# A minibinder against a sigma-70 region 4 protein

The surface this binder covers combines nonpolar helix faces, a stretch of loop and scattered charges. It belongs to an RNA polymerase sigma factor 70 region 4 type 2 domain-containing protein from Actinomycetota.

Target sequence: MTDTGRAEPQPAHDHRAVPADFEVFFRAAEPHLRAALTATFGPETGRDACAEALTYAWRNWDRVRTLDNPRGYLFRVGQRWAHRHRTRSERRYPAVVDTTEPVAFEPRLGEVLAGLSTRQRQAVVLCVGYGLTHAEAAALLDVERSSVQNHVERALRHLRHHLGADR

Starting binder sequence: SLVEEINKLLREAYSIIYSEDGGSKENLKKIKEILDKLSVVIEKYAKEVEKLSGESGDRGKNLVAHFNLYKVYVQEYFKSKLSQ

Structure prediction before any mutation:
């Protein structure tokens, strides 16, 4: 999907007075929140959900910065927004990662990712694609580390089955 | 560039995967060599991307994630042929 990505978050109050710790948080969290939400809801809805979650974080930064797990909290904010804005017309299979750069051709990667369960796709995109540890992905998704580990394992098995078991 | 090198390696790997004898012992050796090179070059690119900020950094991180997913696809192919 070539949606050019996120609109810059524009705080409702002061467009130039971004606290330094929010900027650090934003840089660290945004790619992973976007990856998780697009893996869940597809590239359009996922991108918009991520933008809404981060706008919420900006508006509520004094509270969000004090949470034990602010990224997991914001993932749930994004999920709630996405559910209100439905994705049924997207066939419930998220497409490839939101990039249009001319990479190696492999027409089946997007199809294989769409065929994974949502939990498997979240886990493999975050851990294999973005390099998160199982613990980091678990915190973001607000699940147990062992759940992430199991879903990565099953996603990789799924890839093996579709690539080489029959050929 | 590093991106061009990664794309060249991925094209080479996928060309072998989709060849009629892609699972031959000789071709699996080539795939392993390509995977080793991919690991090195992708890591180099990821380090360059970490120096970027803003939208350029975000786009670079997404591209690294794509490269890692394309590489693991090759890696799982390799594993599947070894288990035969």
């Amino acid at each position: 999907m070539t949606d050019t990505g996120r609109a810059e978050p524009q705080p409702a109050h002061d467009h130039r007075a971004v606290p330094a710790d929010f900027e650090v948080f934003f840089r660290a969290a945004e790619p992973h929140l976007r990856a998780a939400l697009t893996a869940t809801f597809g590239p359009e809805t996922g991108r918009d959900a991520c933008a809404e979650a981060l706008t919420y974080a900006w508006r509520n930064w004094d509270r969000v910065r004090t949470l034990d797990n602010p990224r997991g909290y914001l993932f749930r904010v994004g999920q709630r927004w996405a559910h209100r804005h439905r994705t049924r017309s997207e066939r419930r299979y998220p497409a490839v990662v939101d990039t249009t750069e001319p990479v190696a051709f492999e027409p089946r990667l997007g199809e294989v990712l769409a065929g994974l369960s949502t939990r498997q796709r979240q886990a493999v995109v975050l851990c294999v694609g973005y390099g998160l540890t199982h613990a980091e992905a678990a915190a973001l998704l607000d699940v147990e580390r062992s759940s992430v580990q199991n879903h990565v394992e099953r996603a990789l098995r799924h890839l093996r089955h579709h690539l080489g078991a029959d050929r | 560039s590093l991106v061009e090198e990664i794309n060249k390696l991925l094209r080479e790997a996928y060309s072998i995967i989709y060849s009629e004898d892609g699972g031959s012992k000789e071709n699996l050796k080539k795939i392993k060599e390509i995977l080793d090179k991919l690991s090195v070059v992708i890591e180099k690119y990821a380090k360059e991307v970490e120096k970027l900020s803003g939208e350029s950094g975000d786009r670079g991180k997404n591209l690294v994630a794509h490269f890692n997913l394309y590489k693991v696809y090759v890696q799982e192919y390799f594993k599947s042929k070894l288990s035969q």

The 84-residue binder meets the target with helices 1 and 3. Each candidate mutates the parent, the best design so far. All structures and binding effects are computed rather than measured, and may be mistaken.

## The contact helices

Problem: The binder's Asn7 rests on the target's Val103, Tyr73 on its Glu106, Val112, Leu159 and Leu163, and Tyr77 grazes its Leu163. How would you characterise the effect of N7V, Y73E and Y77L?

Solution: Very unfavourable: predicted binding suffers greatly. Val7 meets the target's Phe105 and Leu77 its Leu163, but Glu73 loses Val112 and Leu159 and sits near Glu106. Trading an aromatic ring for a repelling charge is a plausible cause.

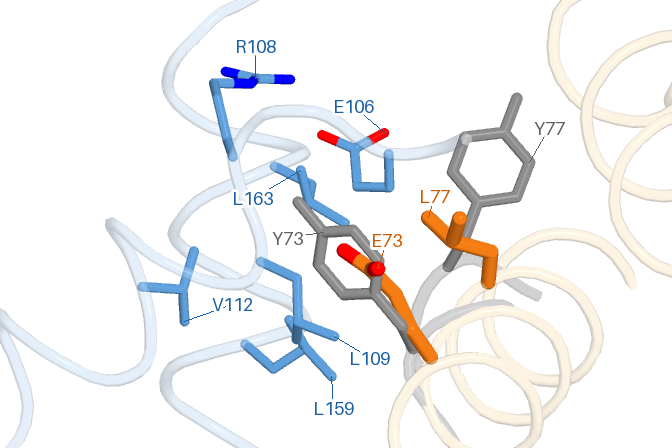
Y73E and Y77L near the target's Glu106, Leu159 and Leu163, with old side chains gray, new ones orange and target residues blue. These views use one predicted model apiece and draw its polar contacts as dashes; a bond that most other predictions lack is treated as absent in the text.

Problem: The binder's Asn62 hydrogen-bonds to the target's Tyr130, and Leu69 lies against its Val128 and Gly129. What would you expect from N62R and L69Q?

Solution: Expect much weaker binding. No reliable pose emerges. Glutamine may be too polar for this nonpolar spot, and arginine may be repelled by the target's Arg34.

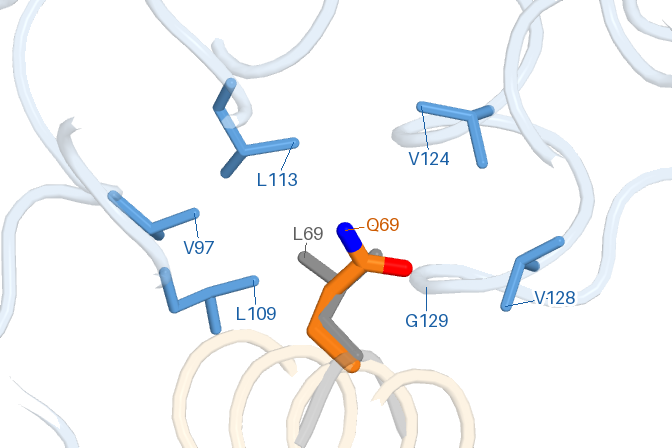
L69Q, overlaid on the parent's pose, near the target's Leu109, Val128 and Gly129.

Problem: The binder's Asn7 and Phe67 touch the target's Val103, while Tyr18 hydrogen-bonds to its Glu106. How does the N7L, Y18W, F67N variant compare with the parent?

Solution: It is predicted to bind far more weakly. The binder shifts, and the new residues only brush the target's Pro102, Arg108 and Phe105, respectively. Losing both the tyrosine's hydrogen bond and the phenylalanine's packing probably contributes.

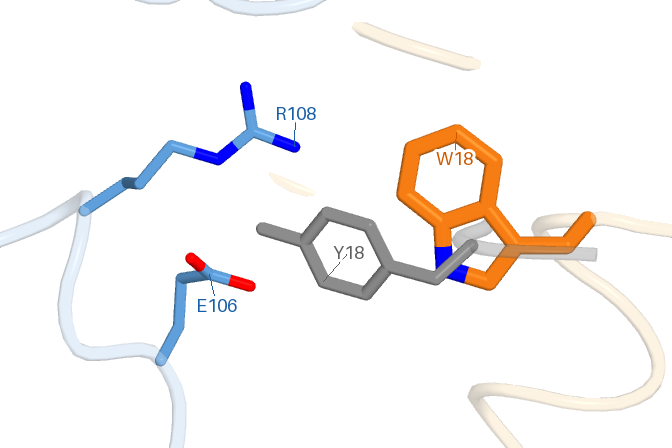
Y18W beside the target's Glu106 and Arg108.

## The loop and the arginines

Problem: The binder's Leu63 grazes the target's Glu101 and Val103, and His66 rests on its Val97. What is the effect of L63E and H66D?

Solution: Favourable: predicted binding improves, and this candidate becomes the parent. Glu63 finds no lasting partner, but Asp66 hydrogen-bonds to the backbone of the target's Val97. The binder's Asp58 also gains a salt bridge to the target's Arg34, and the backbone of its Tyr18 bonds to the target's Arg167. These polar links may explain the gain.

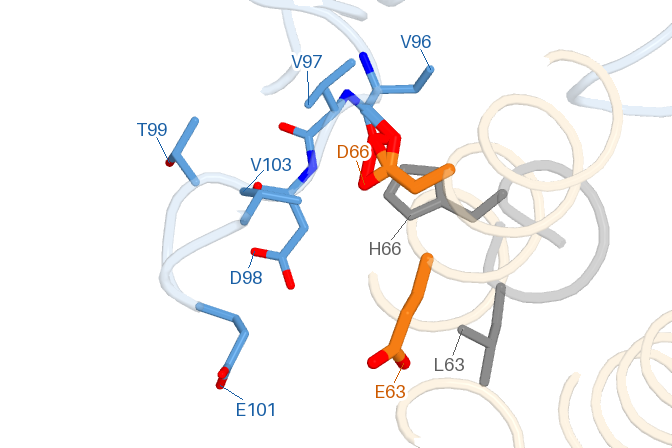
H66D and L63E along the target's loop from Val96 to Val103.

Problem: The binder's Asn62 bonds to the target's Tyr130, Val72 touches its Val128 and Leu156, and Tyr77 its Leu163 and Arg167. What should N62D, V72M and Y77W do?

Solution: Expect stronger binding; this is the new parent. Asp62 keeps the hydrogen bond and takes over the salt bridge to the target's Arg34 from the binder's Asp58. Met72 additionally reaches the target's Val124 and Leu159, and Trp77 lies on its Leu163, though the Arg167 contacts go. Charge pairing and fuller nonpolar packing probably help, but neither is tested alone.

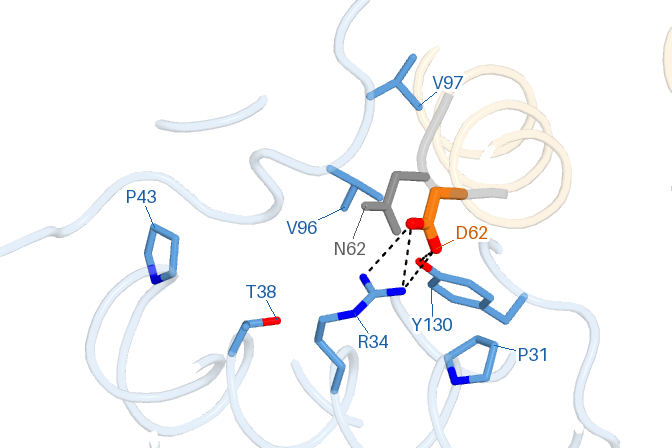
N62D near the target's Arg34 and Tyr130.

Problem: The binder's Lys61 skims the target's Arg27, Pro31 and Tyr130, and Asp66 now rests on its Val97. The binder's Glu76 lies on the target's Leu156 and Leu159 and salt-bridges to its Arg160. How does the K61P, D66M, E76K variant compare?

Solution: It is modelled to bind far more weakly. Met66 has no stable contact, and Lys76 keeps the leucines but brings positive charge beside the target's Arg160. That repulsion could be responsible, as could proline disturbing helix 3.

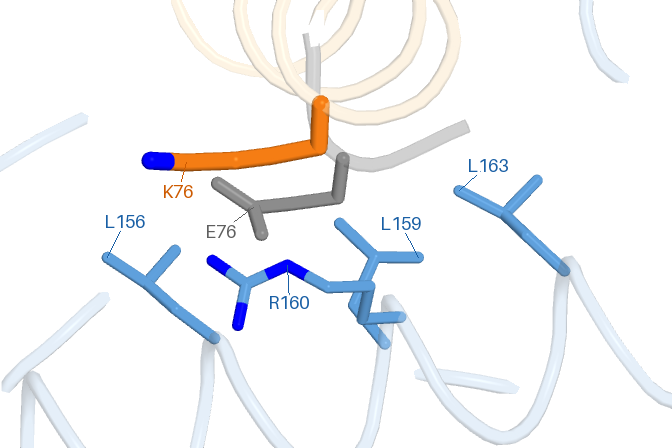
E76K among the target's Leu156, Leu159 and Arg160.

Problem: The binder's Tyr70 contacts the target's Glu106 and Leu109, and Ser80 its Arg160. How would you characterise Y70L with S80E?

Solution: Neutral: predicted binding is essentially unaltered, so the parent stays. Leu70 meets the target's Val103, Phe105 and Leu109, apparently an adequate substitute for the ring. Glu80 touches the target's Gly164 and forms no salt bridge.

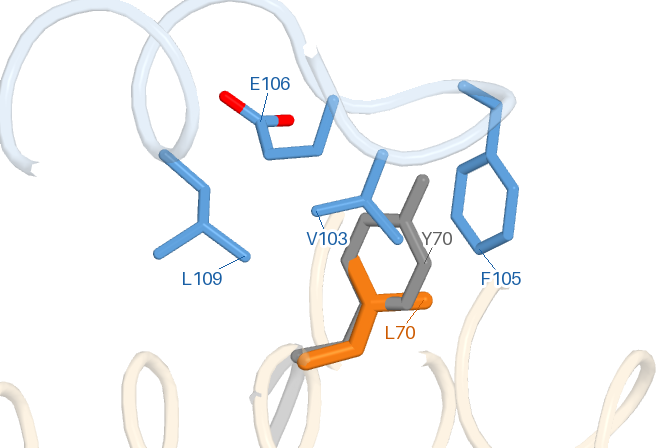
Y70L near the target's Val103, Phe105, Glu106 and Leu109.

Problem: The binder's Asp66 touches the target's Val97, and Glu76 its Leu156, Leu159 and Arg160. What would you expect from D66Q and E76P?

Solution: Expect much weaker binding, with no dependable pose. Proline lacks the backbone hydrogen a helix needs and may distort helix 3, although glutamine's share is unknown.

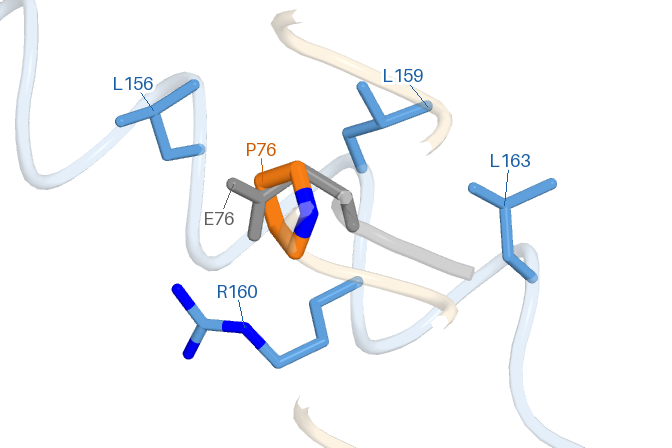
E76P, overlaid on the parent's pose, near the target's Leu156, Leu159 and Arg160.

## Along helix 3, from Tyr130 to Arg160 of the target

Problem: The binder's Asp62 pairs with the target's Arg34 and Tyr130, Ala65 sits against its Gly129 and Tyr130, and Lys79 lies by its Arg160. How does the D62Y, A65L, K79Q variant compare?

Solution: Predicted binding is far weaker. Tyr62 exchanges its partners for the target's Thr38 and Pro43, and Gln79 hardly reaches Arg160. Leu65 keeps alanine's neighbours, but the binder's Leu69 leaves the target's Val128. The lost salt bridge and extra bulk at 65 are both suspects.

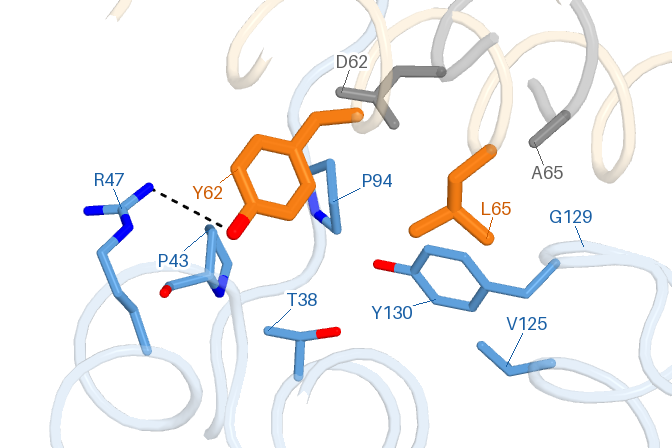
D62Y and A65L near the target's Thr38, Pro43, Gly129 and Tyr130.

Problem: The binder's Ala65 touches the target's Gly129 and Tyr130, and Leu69 its Leu109, Val128 and Gly129. What is the effect of A65V and L69V?

Solution: Very unfavourable: predicted binding drops sharply, and the pose is uncertain. Both sites stay nonpolar, which suggests that shape matters. Valine is bulkier than alanine, shorter than leucine and less suited to helices than either.

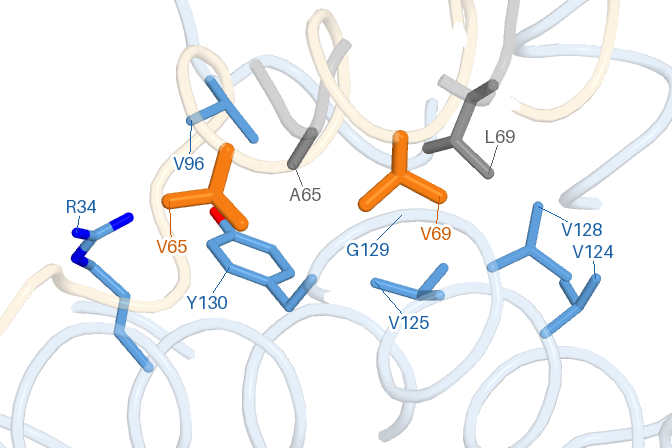
L69V and A65V, overlaid on the parent's pose, near the target's Val128, Gly129 and Tyr130.

Problem: The binder's Glu63 grazes the target's Thr99, Tyr70 touches its Glu106 and Leu109, and Glu76 pairs with its Arg160. What should E63K, Y70S and E76H do?

Solution: Expect roughly unchanged binding; the parent stays. The pose shifts, and Lys63 salt-bridges to the target's Asp98. Ser70 makes only glancing contact, while His76 keeps the target's Leu156 and Leu159 and hydrogen-bonds to its Arg160. New loop contacts, including some from helix 1, may offset the losses.

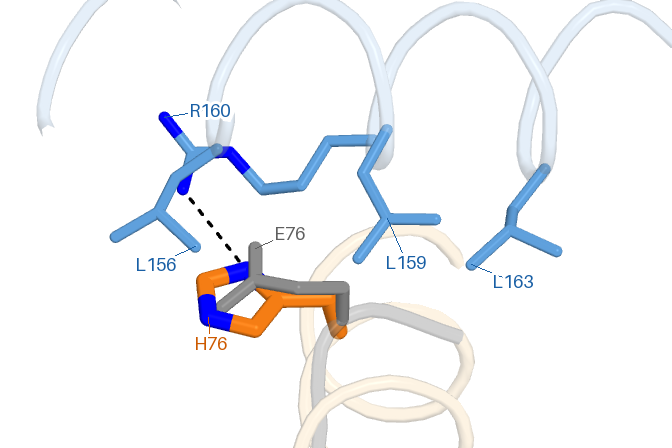
E76H beside the target's Leu156, Leu159 and Arg160.

Problem: The binder's Val64 brushes the target's Gly129, Leu69 lies on its Leu109, Val128 and Gly129, and Glu76 pairs with its Arg160. How does the V64I, L69F, E76M variant compare?

Solution: It is predicted to bind far more weakly, and cannot be placed reliably. Phenylalanine may not fit leucine's space, though the other mutations could contribute.

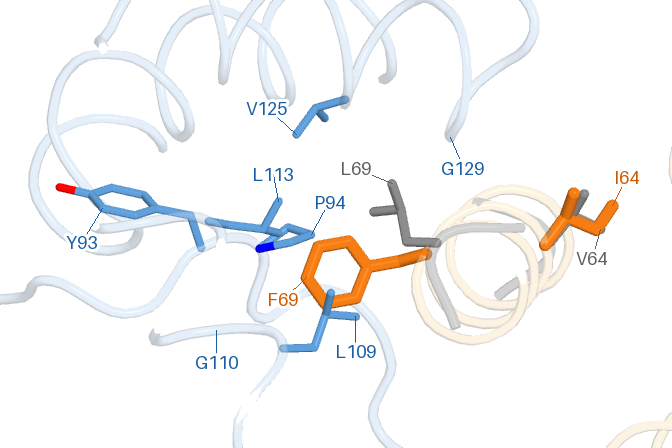
L69F and V64I, overlaid on the parent's pose, near the target's Leu109, Val125 and Gly129.

Problem: The binder's Ala65 and Leu69 both touch the target's Gly129, and Lys79 lies by its Arg160. How would you characterise A65E, L69H and K79R?

Solution: Very unfavourable: modelled binding suffers badly, and no convincing pose is found. Glutamate and histidine probably bring unsuitable shapes and polarity to a close-fitting patch.

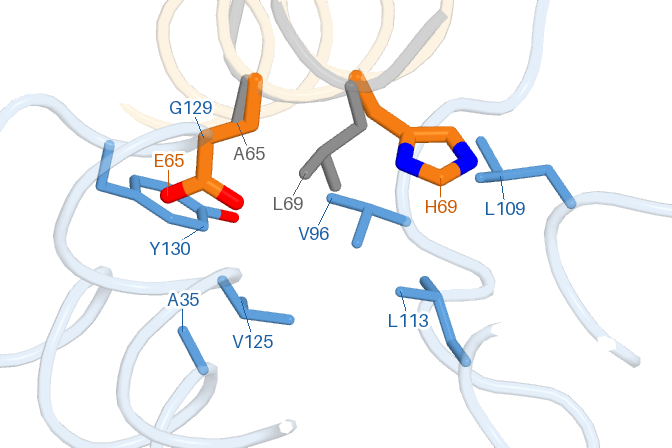
L69H and A65E, overlaid on the parent's pose, near the target's Leu109, Gly129 and Tyr130.

Problem: The binder's Asp58 has no regular partner, Asp66 touches the target's Val97, and Glu76 its Leu156, Leu159 and Arg160. What would you expect from D58S, D66T and E76I?

Solution: Expect about the same binding, so the parent stays. Ser58 hydrogen-bonds to the target's Glu30 and Arg34, Thr66 loses steady contact, and Ile76 lies against the target's Leu159, Arg160 and Leu163. The salt bridge at 76 seems dispensable, at least in this combination.

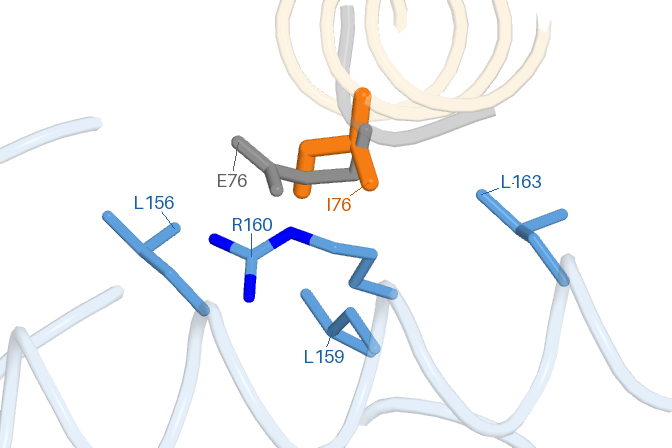
E76I near the target's Leu159, Arg160 and Leu163.

Problem: The binder's Tyr14 rests on the target's Phe105 and Glu106, and Ala65 on its Gly129 and Tyr130. How does the Y14F, A65D variant compare?

Solution: It is predicted to bind far more weakly. Phe14 keeps its contacts, but the binder shifts as Asp65 takes the target's Arg34 and Tyr130 from the binder's Asp62. The binder's Asn68 also loses its hydrogen bond to the target's Gly129 backbone. Aspartate probably disrupts a fit that alanine allows.

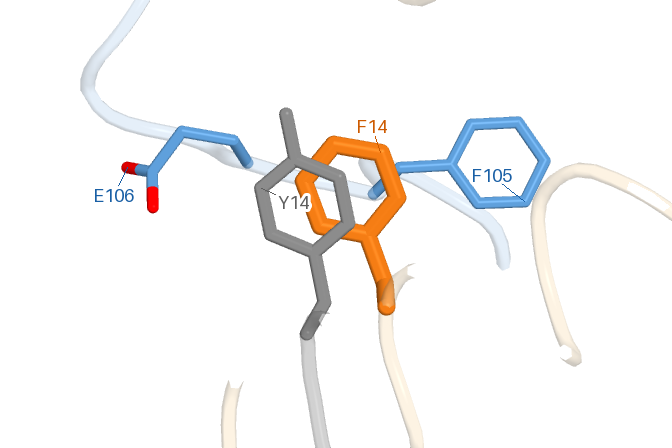
Y14F beside the target's Phe105 and Glu106.

## What the target asks of a binder

The best design carries N62D, L63E, H66D, V72M and Y77W. It is predicted to bind far better than the start, with a confidently modelled interface.

Final binder sequence: SLVEEINKLLREAYSIIYSEDGGSKENLKKIKEILDKLSVVIEKYAKEVEKLSGESGDRGKDEVADFNLYKMYVQEWFKSKLSQ

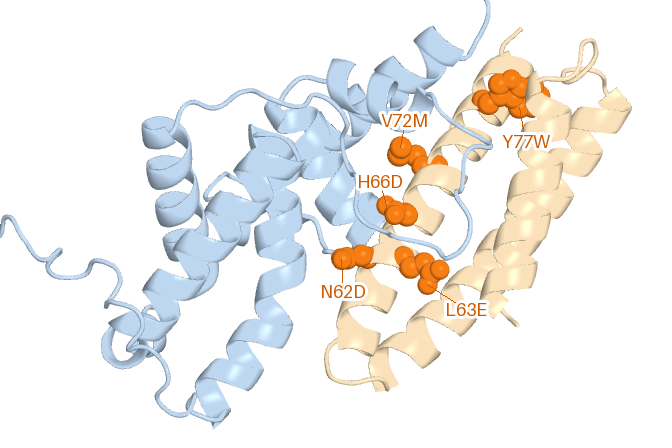
The final complex, with the target pale blue, the binder pale orange and side chains that differ from the start as orange spheres.

The predictions favor small Ala65 and nonpolar Leu69 against the target's Val128 to Tyr130, with Asn68 bonding to the backbone there. Every candidate that changes 65 or 69 fares far worse, though always with other mutations present.

They also favor an acid at binder position 62 for the target's Arg34 and Tyr130, and Asp66 by its Val97. Large side chains, Met72, Tyr73 and Trp77, cover the target's nonpolar patch from Val124 and Val128 to Leu159 and Leu163. On helix 1, Tyr14 and Tyr18 engage the target's Phe105 and Glu106. Binder positions 63, 70 and 76 appear more tolerant.

The predictions argue against proline in helix 3, an acid at 73, lysine at 76, and added bulk or charge at 65.